# A nanobody against mitochondrial GTP:AMP phosphotransferase

Target, mitochondrial GTP:AMP phosphotransferase from leotiomyceta: MIIVGAPGVGKGTHTERLLNRYPQLSSVSSGDLLRENVRKKTRIGKEAEALMNRGELVPDNVILRLIRNALHPDTSFILDGFPRNAQQAAQLDKLIPINLAIHVHTPFEIIMDRITNRWVHPPSGRTYNTTFNPPKVEGKDDATGEKLVQRDDDKPEVWKARLSQFEESAKPLLQHYEKMGVLWRVEGNSSDEISPKIFEEFDKKFGK

Starting nanobody: EVQLVESGGGLVQAGGSLRLSCVASGIDISNDDLAWYRQPPGNERDWVATILGSKGYYADSVKGRFTVSRDNAKNTLYLQMNSLEPEDTATYYCWDQNDDIWGQGTLVTVSS

Predicted starting complex, target first:
């Protein structure tokens, strides 16, 4: 299965919650597979290492070979980091068909409320929301006590453009899985609202 | 696939300058929170600089000497390092906070 969503919808949170709730699931990350194969000096790992040592990107066909070799027919998994576009999705279908693609959506108005209340600790990347995830002390990072800041480009018109761009670029990928009948959309204002809906759909499709 | 590849490291004498580059592939970094970290030989990885939107934030040890910037057209993060000191010797890594992705690093050696 895969999870698709705009920046800030909590894809990582939902992956973590699924793995905790369903012990039979595992996360399959293309980056982790790459690192493991380089460490074990597999044929694919040596090929990938040579490319990286030259400063070159690892091509999709190498990533697909890593995924193919990592999959066991009797395991359930969440793919992370691949596919990111319809071309990659079509290539992946030749190896394993995805049986559930989850499109996580949060209404634009809620996303805008989040960015206007968003504060960041630059050294760590820790992010706070004064409404939904406030720091313990106003304006201060919980771990260090250092000052929080807002991004200078957290503006409605900038974010409207970013979200439109994401929707346009993701559209072919979502249409690919919709045509295959495996796309499921979920909408919510928070990860806490969305997670129960994901669990219910997962149980419906894969449980009794 | 999302990859970050650092370049521009090398050997430089104290007082010199280097510009590091971090090229992203498989993702548009224009809207991401990006950072530079460094790992001195035998030590832990230390924060160097973060760019949020258009504004840079810096560790005290590099303020006034280092400048973080990005070129969204080239999908590239930069670190301009001036007035280099031997203490700046480290492997430098770029980090995309939004996707939690690290580069492989580029070695900077500053000789006295």
């Amino acid at each position: 299965m895969i999870i698709v969503g705009a920046p800030g919808v909590g894809k990582g949170t939902h992956t973590e919650r699924l793995l905790n709730r369903y012990p039979q699931l595992s996360s399959v990350s293309s980056g982790d597979l790459l690192r493991e194969n380089v460490r074990k000096k597999t044929r694919i790992g040596k090929e990938a290492e040579a490319l990286m040592n030259r400063g070159e990107l690892v091509p999709d066909n190498v990533i697909l070979r890593l995924i193919r070799n990592a999959l066991h027919p009797d395991t359930s998994f969440i793919l992370d980091g691949f596919p990111r576009n319809a071309q990659q999705a079509a290539q992946l279908d030749k190896l394993i068909p995805i049986n559930l693609a989850i499109h996580v959506h949060t209404p634009f108005e809620i996303i805008m409320d989040r960015i206007t209340n968003r504060w960041v600790h630059p050294p760590s990347g820790r992010t706070y929301n004064t409404t939904f995830n406030p720091p313990k002390v106003e304006g201060k990072d919980d771990a260090t006590g250092e000052k929080l800041v807002q991004r200078d480009d957290d503006k409605p018109e900038v974010w409207k453009a970013r979200l439109s761009q994401f929707e346009e670029s993701a559209k072919p990928l979502l249409q690919h899985y919709e045509k295959m009948g495996v796309l499921w959309r979920v909408e919510g204002n928070s990860s806490d609202e969305i997670s129960p809906k994901i669990f219910e759909e997962f149980d419906k499709k894969f449980g009794k | 696939e999302v990859q970050l590849v650092e370049s521009g490291g090398g050997l430089v004498q104290a007082g010199g300058s280097l510009r590091l580059s971090c090229v992203a592939s498989g993702i548009d970094i224009s809207n991401d929170d990006l950072a530079w970290y460094r790992q001195p030989p035998g030590n832990e990885r230390d924060w160097v600089a973060t760019i949020l939107g258009s504004k840079g934030y810096y560790a005290d040890s590099v303020k006034g000497r280092f400048t973080v910037s990005r070129d969204n057209a080239k999908n590239t993060l930069y670190l301009q390092m001036n007035s280099l000191e031997p203490e700046d010797t480290a492997t430098y890594y770029c980090w995309d906070q939004n996707d939690d992705i690290w580069g492989q690093g580029t070695l900077v050696t500053v000789s006295s």

The site had two main patches. The binder's CDRs and nearby framework met the target's V120–G125 segment, the loop carrying R151 and D152, and the helix carrying R162 and Q165. The binder's N-terminal framework lay against the target's G55–V58 loop and neighbouring helices.

No binding was measured; every structure and effect here was predicted. Residues were numbered sequentially along each chain, with no antibody scheme. Each round made one or more replacements in the baseline, the best binder up to that point.

## CDR1 and CDR2 beside the target's R151 loop

Round 1 tested D28S+L52V, and predicted affinity decreased relative to the baseline. In CDR1, D28 had hydrogen-bonded to target Q165, while L52 in CDR2 had rested against target V120 and P122. The variant could not be placed reliably. Shorter side chains may have fallen short of these partners, but the two effects were not separated.

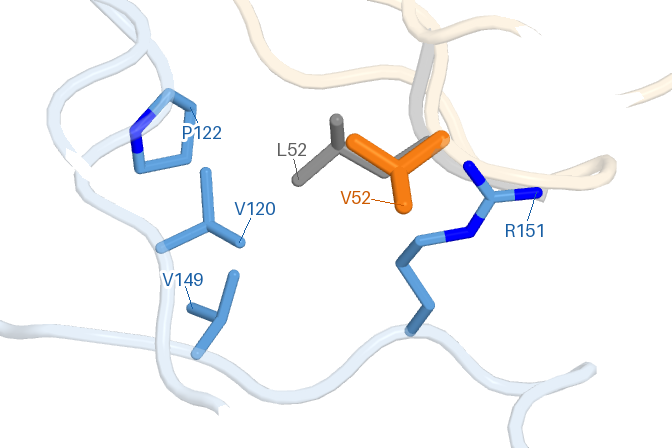
L52V laid onto the earlier pose near target V120, P122 and R151, with the old side chain gray, the new one orange and target residues blue. Throughout, dashed lines are the polar contacts of just the one model drawn; the text follows the consensus of the predictions, so the two can differ.

In round 2, D32L in CDR1 was predicted to help binding. Aspartate and leucine alike only grazed target R151, so direct contact did not explain the gain. Nearby, the backbone of binder S30 gained a hydrogen bond to R151, binder Q97 moved its hydrogen bond from the target's G125 backbone to that of P122, and binder D28 lost its bond to Q165. Removing the charge may have let the loops settle differently. D32L was carried forward.

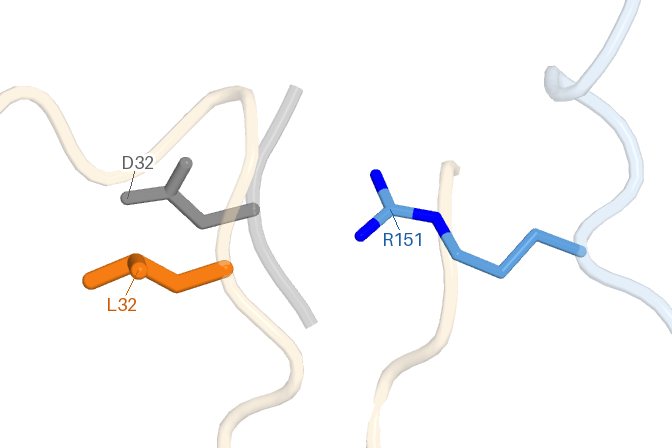
D32L beside target R151.

Round 3 evaluated I27W+S54N, which gave a much looser predicted binder than the baseline. Binder I27 had made no lasting target contact, whereas S54 in CDR2 had hydrogen-bonded to target D152 through both backbone and side chain. No dependable pose emerged. Either tryptophan's bulk or a disturbed D152 contact could have been responsible.

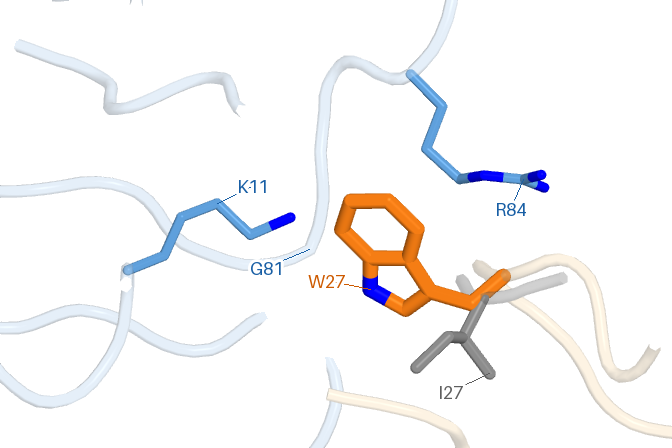
I27W laid onto the earlier pose near target K11, G81 and R84.

With S54P alone in round 4, predicted affinity fell sharply, and the binding geometry was again unresolved. Proline has neither a hydroxyl nor a backbone NH, so it probably forfeited the serine's bonds to target D152, and its ring may also have strained the loop.

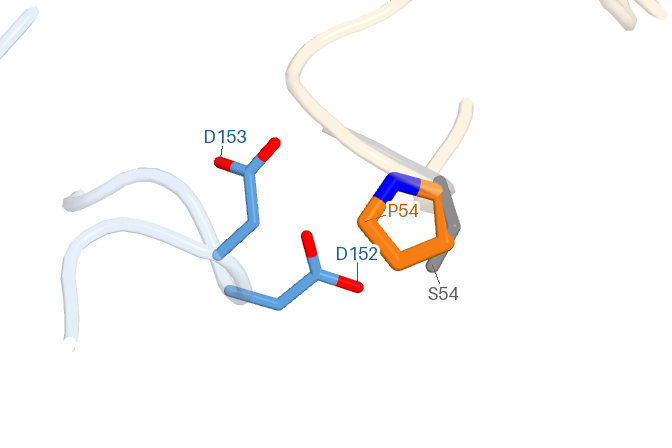
S54P laid onto the earlier pose near target D152 and D153.

## CDR1 against the target's R162 helix

For round 5, N31Y was expected to help binding. The binder's asparagine had touched and hydrogen-bonded to target R162, with its backbone bonded to target R151. Tyrosine kept the R151 bond and the R162 packing, hydrogen-bonded to the R162 backbone, and reached target P7. An aromatic ring with a polar tip seemed well suited to the nonpolar surfaces of proline and the arginine stem. N31Y joined the baseline.

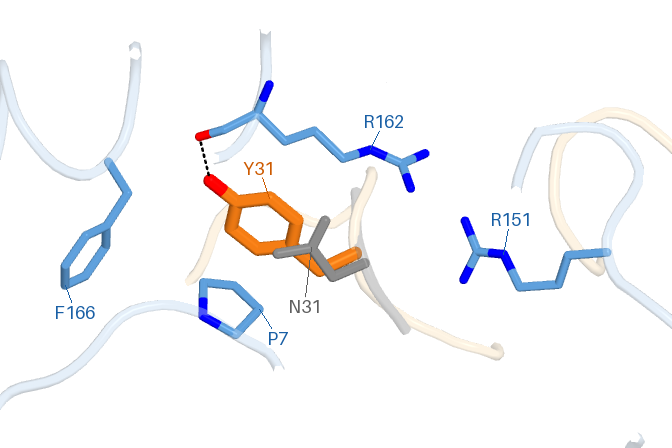
N31Y among target P7, R151, R162 and F166.

Round 6 evaluated Y31W+G53Y, and the result was a far looser binder in the model, with no trustworthy pose. Binder Y31 had lain against target P7 and R162, and G53 in CDR2 had skimmed target R151, D152 and D153. Both replacements added bulk, so crowding at either position was plausible.

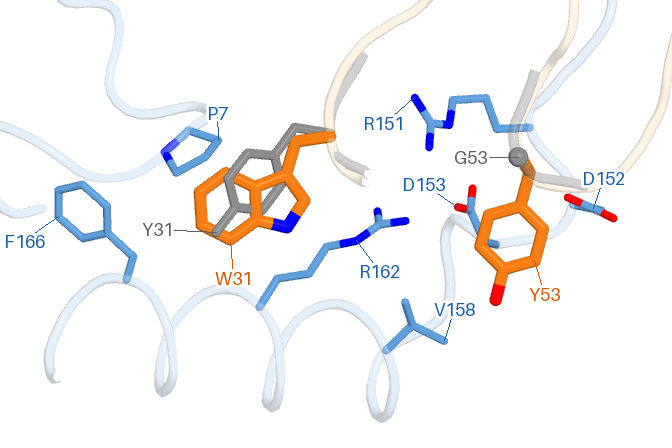
Y31W+G53Y laid onto the earlier pose near target P7, D152, D153 and R162.

Round 7 brought Y31D+L52W, and computed affinity dropped steeply. The variant found no settled position on the target. It had given up the ring that met target P7 and put a large indole where leucine had fitted against target V120 and P122. Either could have contributed.

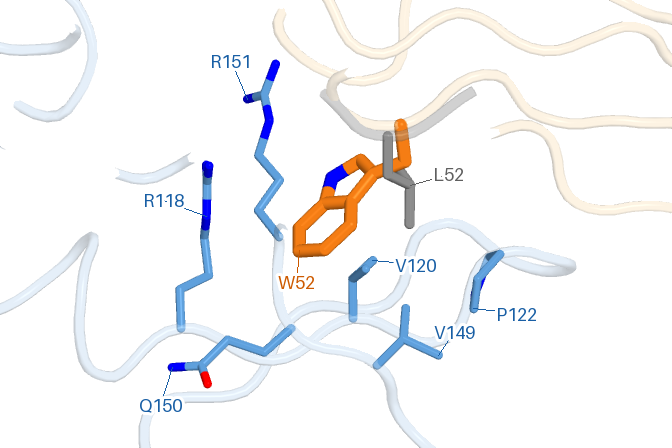
L52W near target R118, V120, P122 and R151.

## CDR3 and its neighbours along the target's P122 loop

In round 8, L32M+I101L was predicted to hinder binding. Binder L32 by then had a backbone hydrogen bond to target R151, which methionine kept. In CDR3, I101 had leaned on target R35, but leucine only brushed it. Binder E1 also lost contact with target S30, and binder W47 with target P122. The poorer packing may have explained the decline, though neither replacement was tested alone.

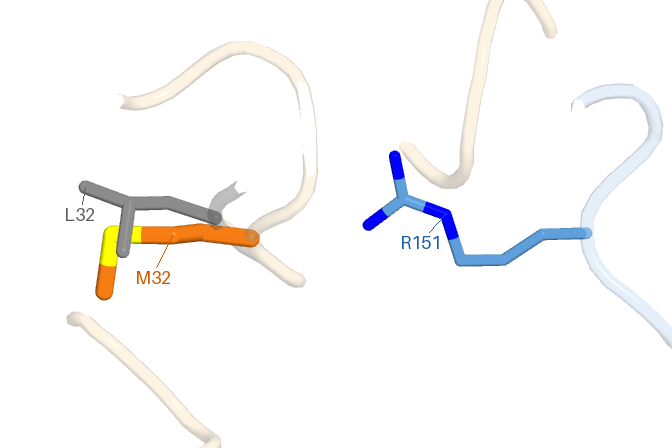
L32M beside target R151.

Round 9 evaluated Y31D+Q97R, giving a looser predicted binder than the baseline. Binder D31 formed a salt bridge with target R162 and kept the backbone bond to R151, but lost tyrosine's contact with P7 and its bond to the R162 backbone. In CDR3, R97 stayed against target G125 and hydrogen-bonded to its backbone instead of that of P122. Binder L52 and W95 gained contacts with target R151 and G125, respectively. Even with the salt bridge, these gains apparently did not repay what the pair had removed.

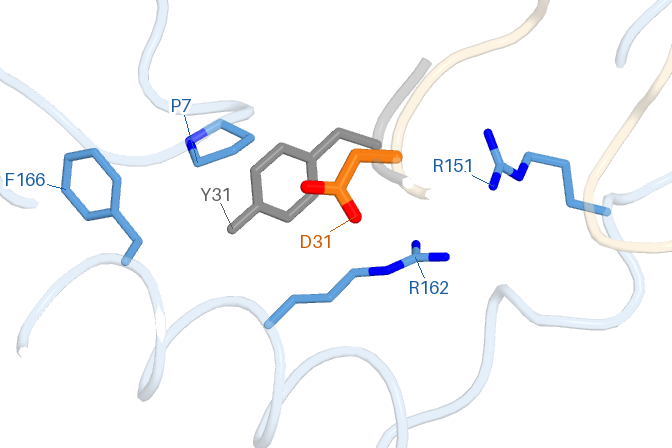
Y31D among target P7, R151, R162 and F166.

## CDR2 between the target's P122 and D152

The round 10 variant was G53H, and its predicted affinity was far below the baseline's. The binder's glycine had sat just within reach of target R151–D153, and with histidine no credible pose was found. This position may have lacked room for a side chain, or needed a backbone shape that glycine adopts most easily.

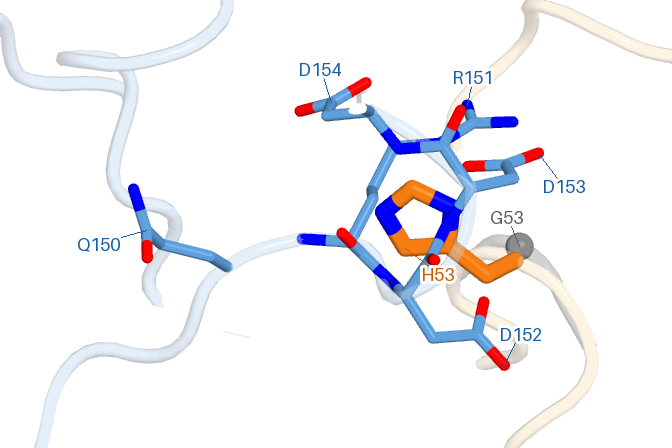
G53H laid onto the earlier pose near target R151, D152 and D153.

In round 11, Y57W was computed to hinder binding. Both rings lay against target P122 and V149, so the larger one found no new partner. Binder D33 gained a salt bridge with target R118 and binder L52 reached target R151, while binder W47 lost P122 and binder E1 moved away from target I63 and D60. The indole may have shifted the whole binder, though these mixed changes gave no clear cause.

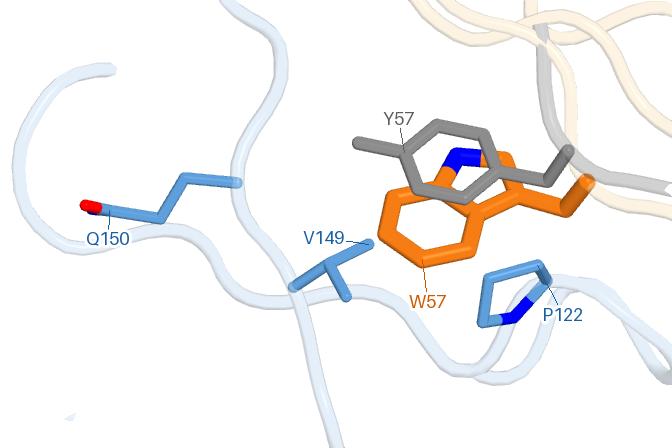
Y57W against target P122 and V149.

## The start of CDR1 and the binder's N-terminus

Round 12 evaluated G26S+I27N, which produced a tighter predicted binder than the baseline. Binder G26 had made a backbone hydrogen bond to target R84, while serine made no consistent contact. N27, unlike isoleucine, lightly touched target R84, Q165 and S169, a polar patch that might suit an amide. Binder E1 left target S30, D60 and I63, hydrogen-bonded to target S29 and met target G31, though it now sat near the like charge of target D32. The gain may have come from this rearrangement and could not be assigned to either replacement. Both were kept.

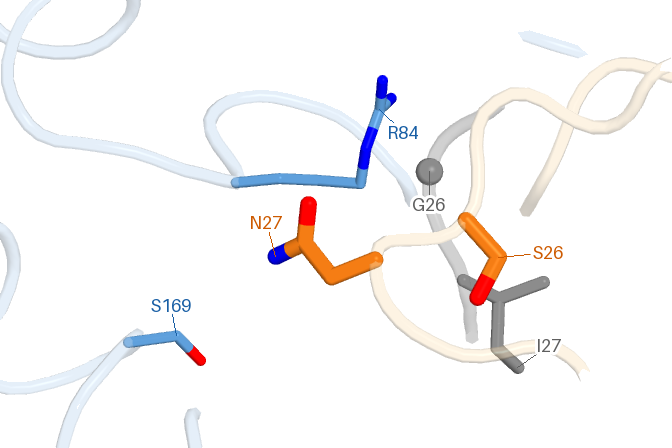
G26S+I27N near target R84 and S169, with the old binder laid onto the new pose.

## The CDR2 turn at the target's D152

With K55N in round 13, predicted affinity roughly matched the baseline. Lysine and asparagine each made only glancing contact with target D152, suggesting that the positive charge had added little. The baseline kept K55.

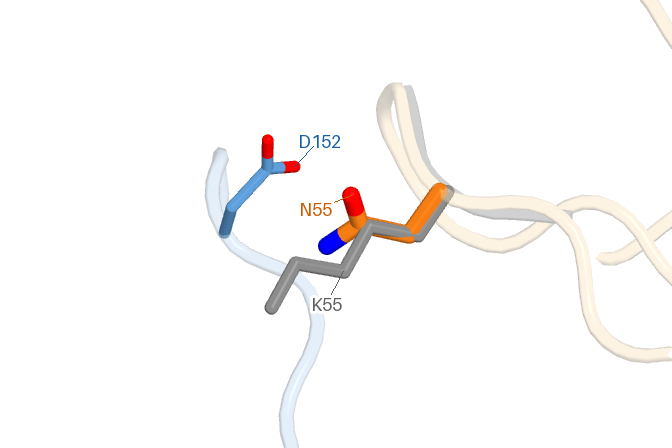
K55N beside target D152.

In round 14, G53Y alone was predicted to hinder binding severely. Where glycine had skimmed target R151–D153, tyrosine pressed against target D153 and V158. Binder S54 lost its backbone hydrogen bond to target D152, and binder R70 moved away from the like charge of target R151. The ring seemed to gain its contacts by displacing the turn. This replacement could have accounted for round 6 by itself, leaving the effect of Y31W unknown.

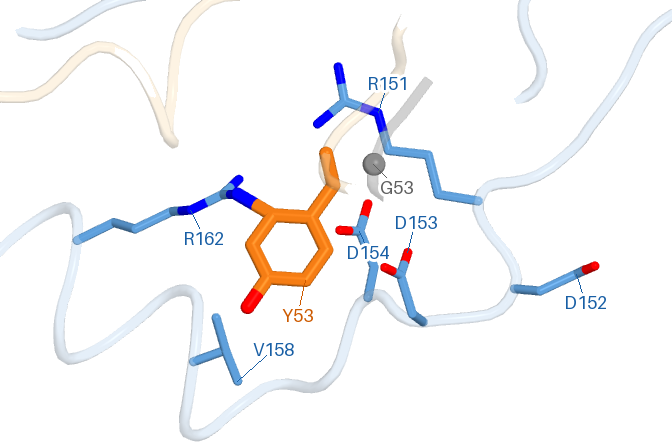
G53Y near target D152, D153 and V158.

Round 15 evaluated G53K, and the modelled binder was much looser than the baseline, with no reliable placement. Lysine was flexible and opposite in charge to target D152 and D153, yet it fared poorly like histidine and tyrosine. That pointed to space or backbone shape as the constraint.

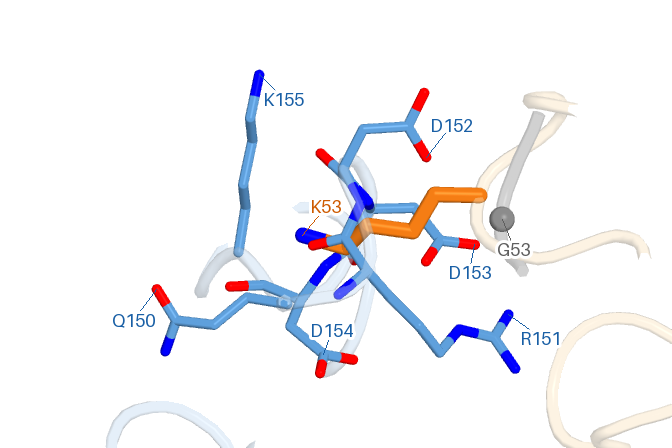
G53K laid onto the earlier pose near target D152, D153 and D154.

## The whole interface

The best design came from round 12 and carried G26S+I27N+N31Y+D32L. It was predicted to bind far better than the start, with moderate confidence in its interface.

Final nanobody: EVQLVESGGGLVQAGGSLRLSCVASSNDISYLDLAWYRQPPGNERDWVATILGSKGYYADSVKGRFTVSRDNAKNTLYLQMNSLEPEDTATYYCWDQNDDIWGQGTLVTVSS

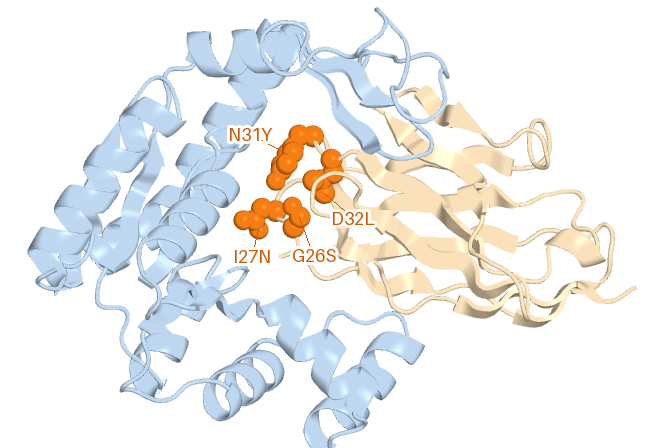
The final complex, with the target pale blue, the binder pale orange and the side chains that differ from the start as orange spheres.

The predictions favored a CDR1 whose backbone at positions 30–32 hydrogen-bonded to target R151, with binder D33 supplying a salt bridge to the same arginine. They favored tyrosine at binder position 31, against target P7, W159 and R162, and leucine over aspartate at 32. The polar pair S26 and N27 was favored as a unit.

In CDR2, the preferred arrangement was glycine at 53 followed by a serine bonded to target D152, while position 55 accepted lysine or asparagine. Binder W47, T50, L52 and Y57 surrounded target P122 with largely nonpolar surface, and binder W95 and Q97 covered target S124 and G125. Binder Q3, V5, V23 and S25 held the target's G55–V58 loop, though they were never varied.

The predictions argued against bulky or long side chains at binder position 53, proline at 54 and tryptophan at 57. Aspartate at 31 and a smaller or larger residue at 52 were also disfavored, but only in paired replacements. New contacts, even salt bridges, were not enough in variants that lost the existing fit at target P7, P122 or D152.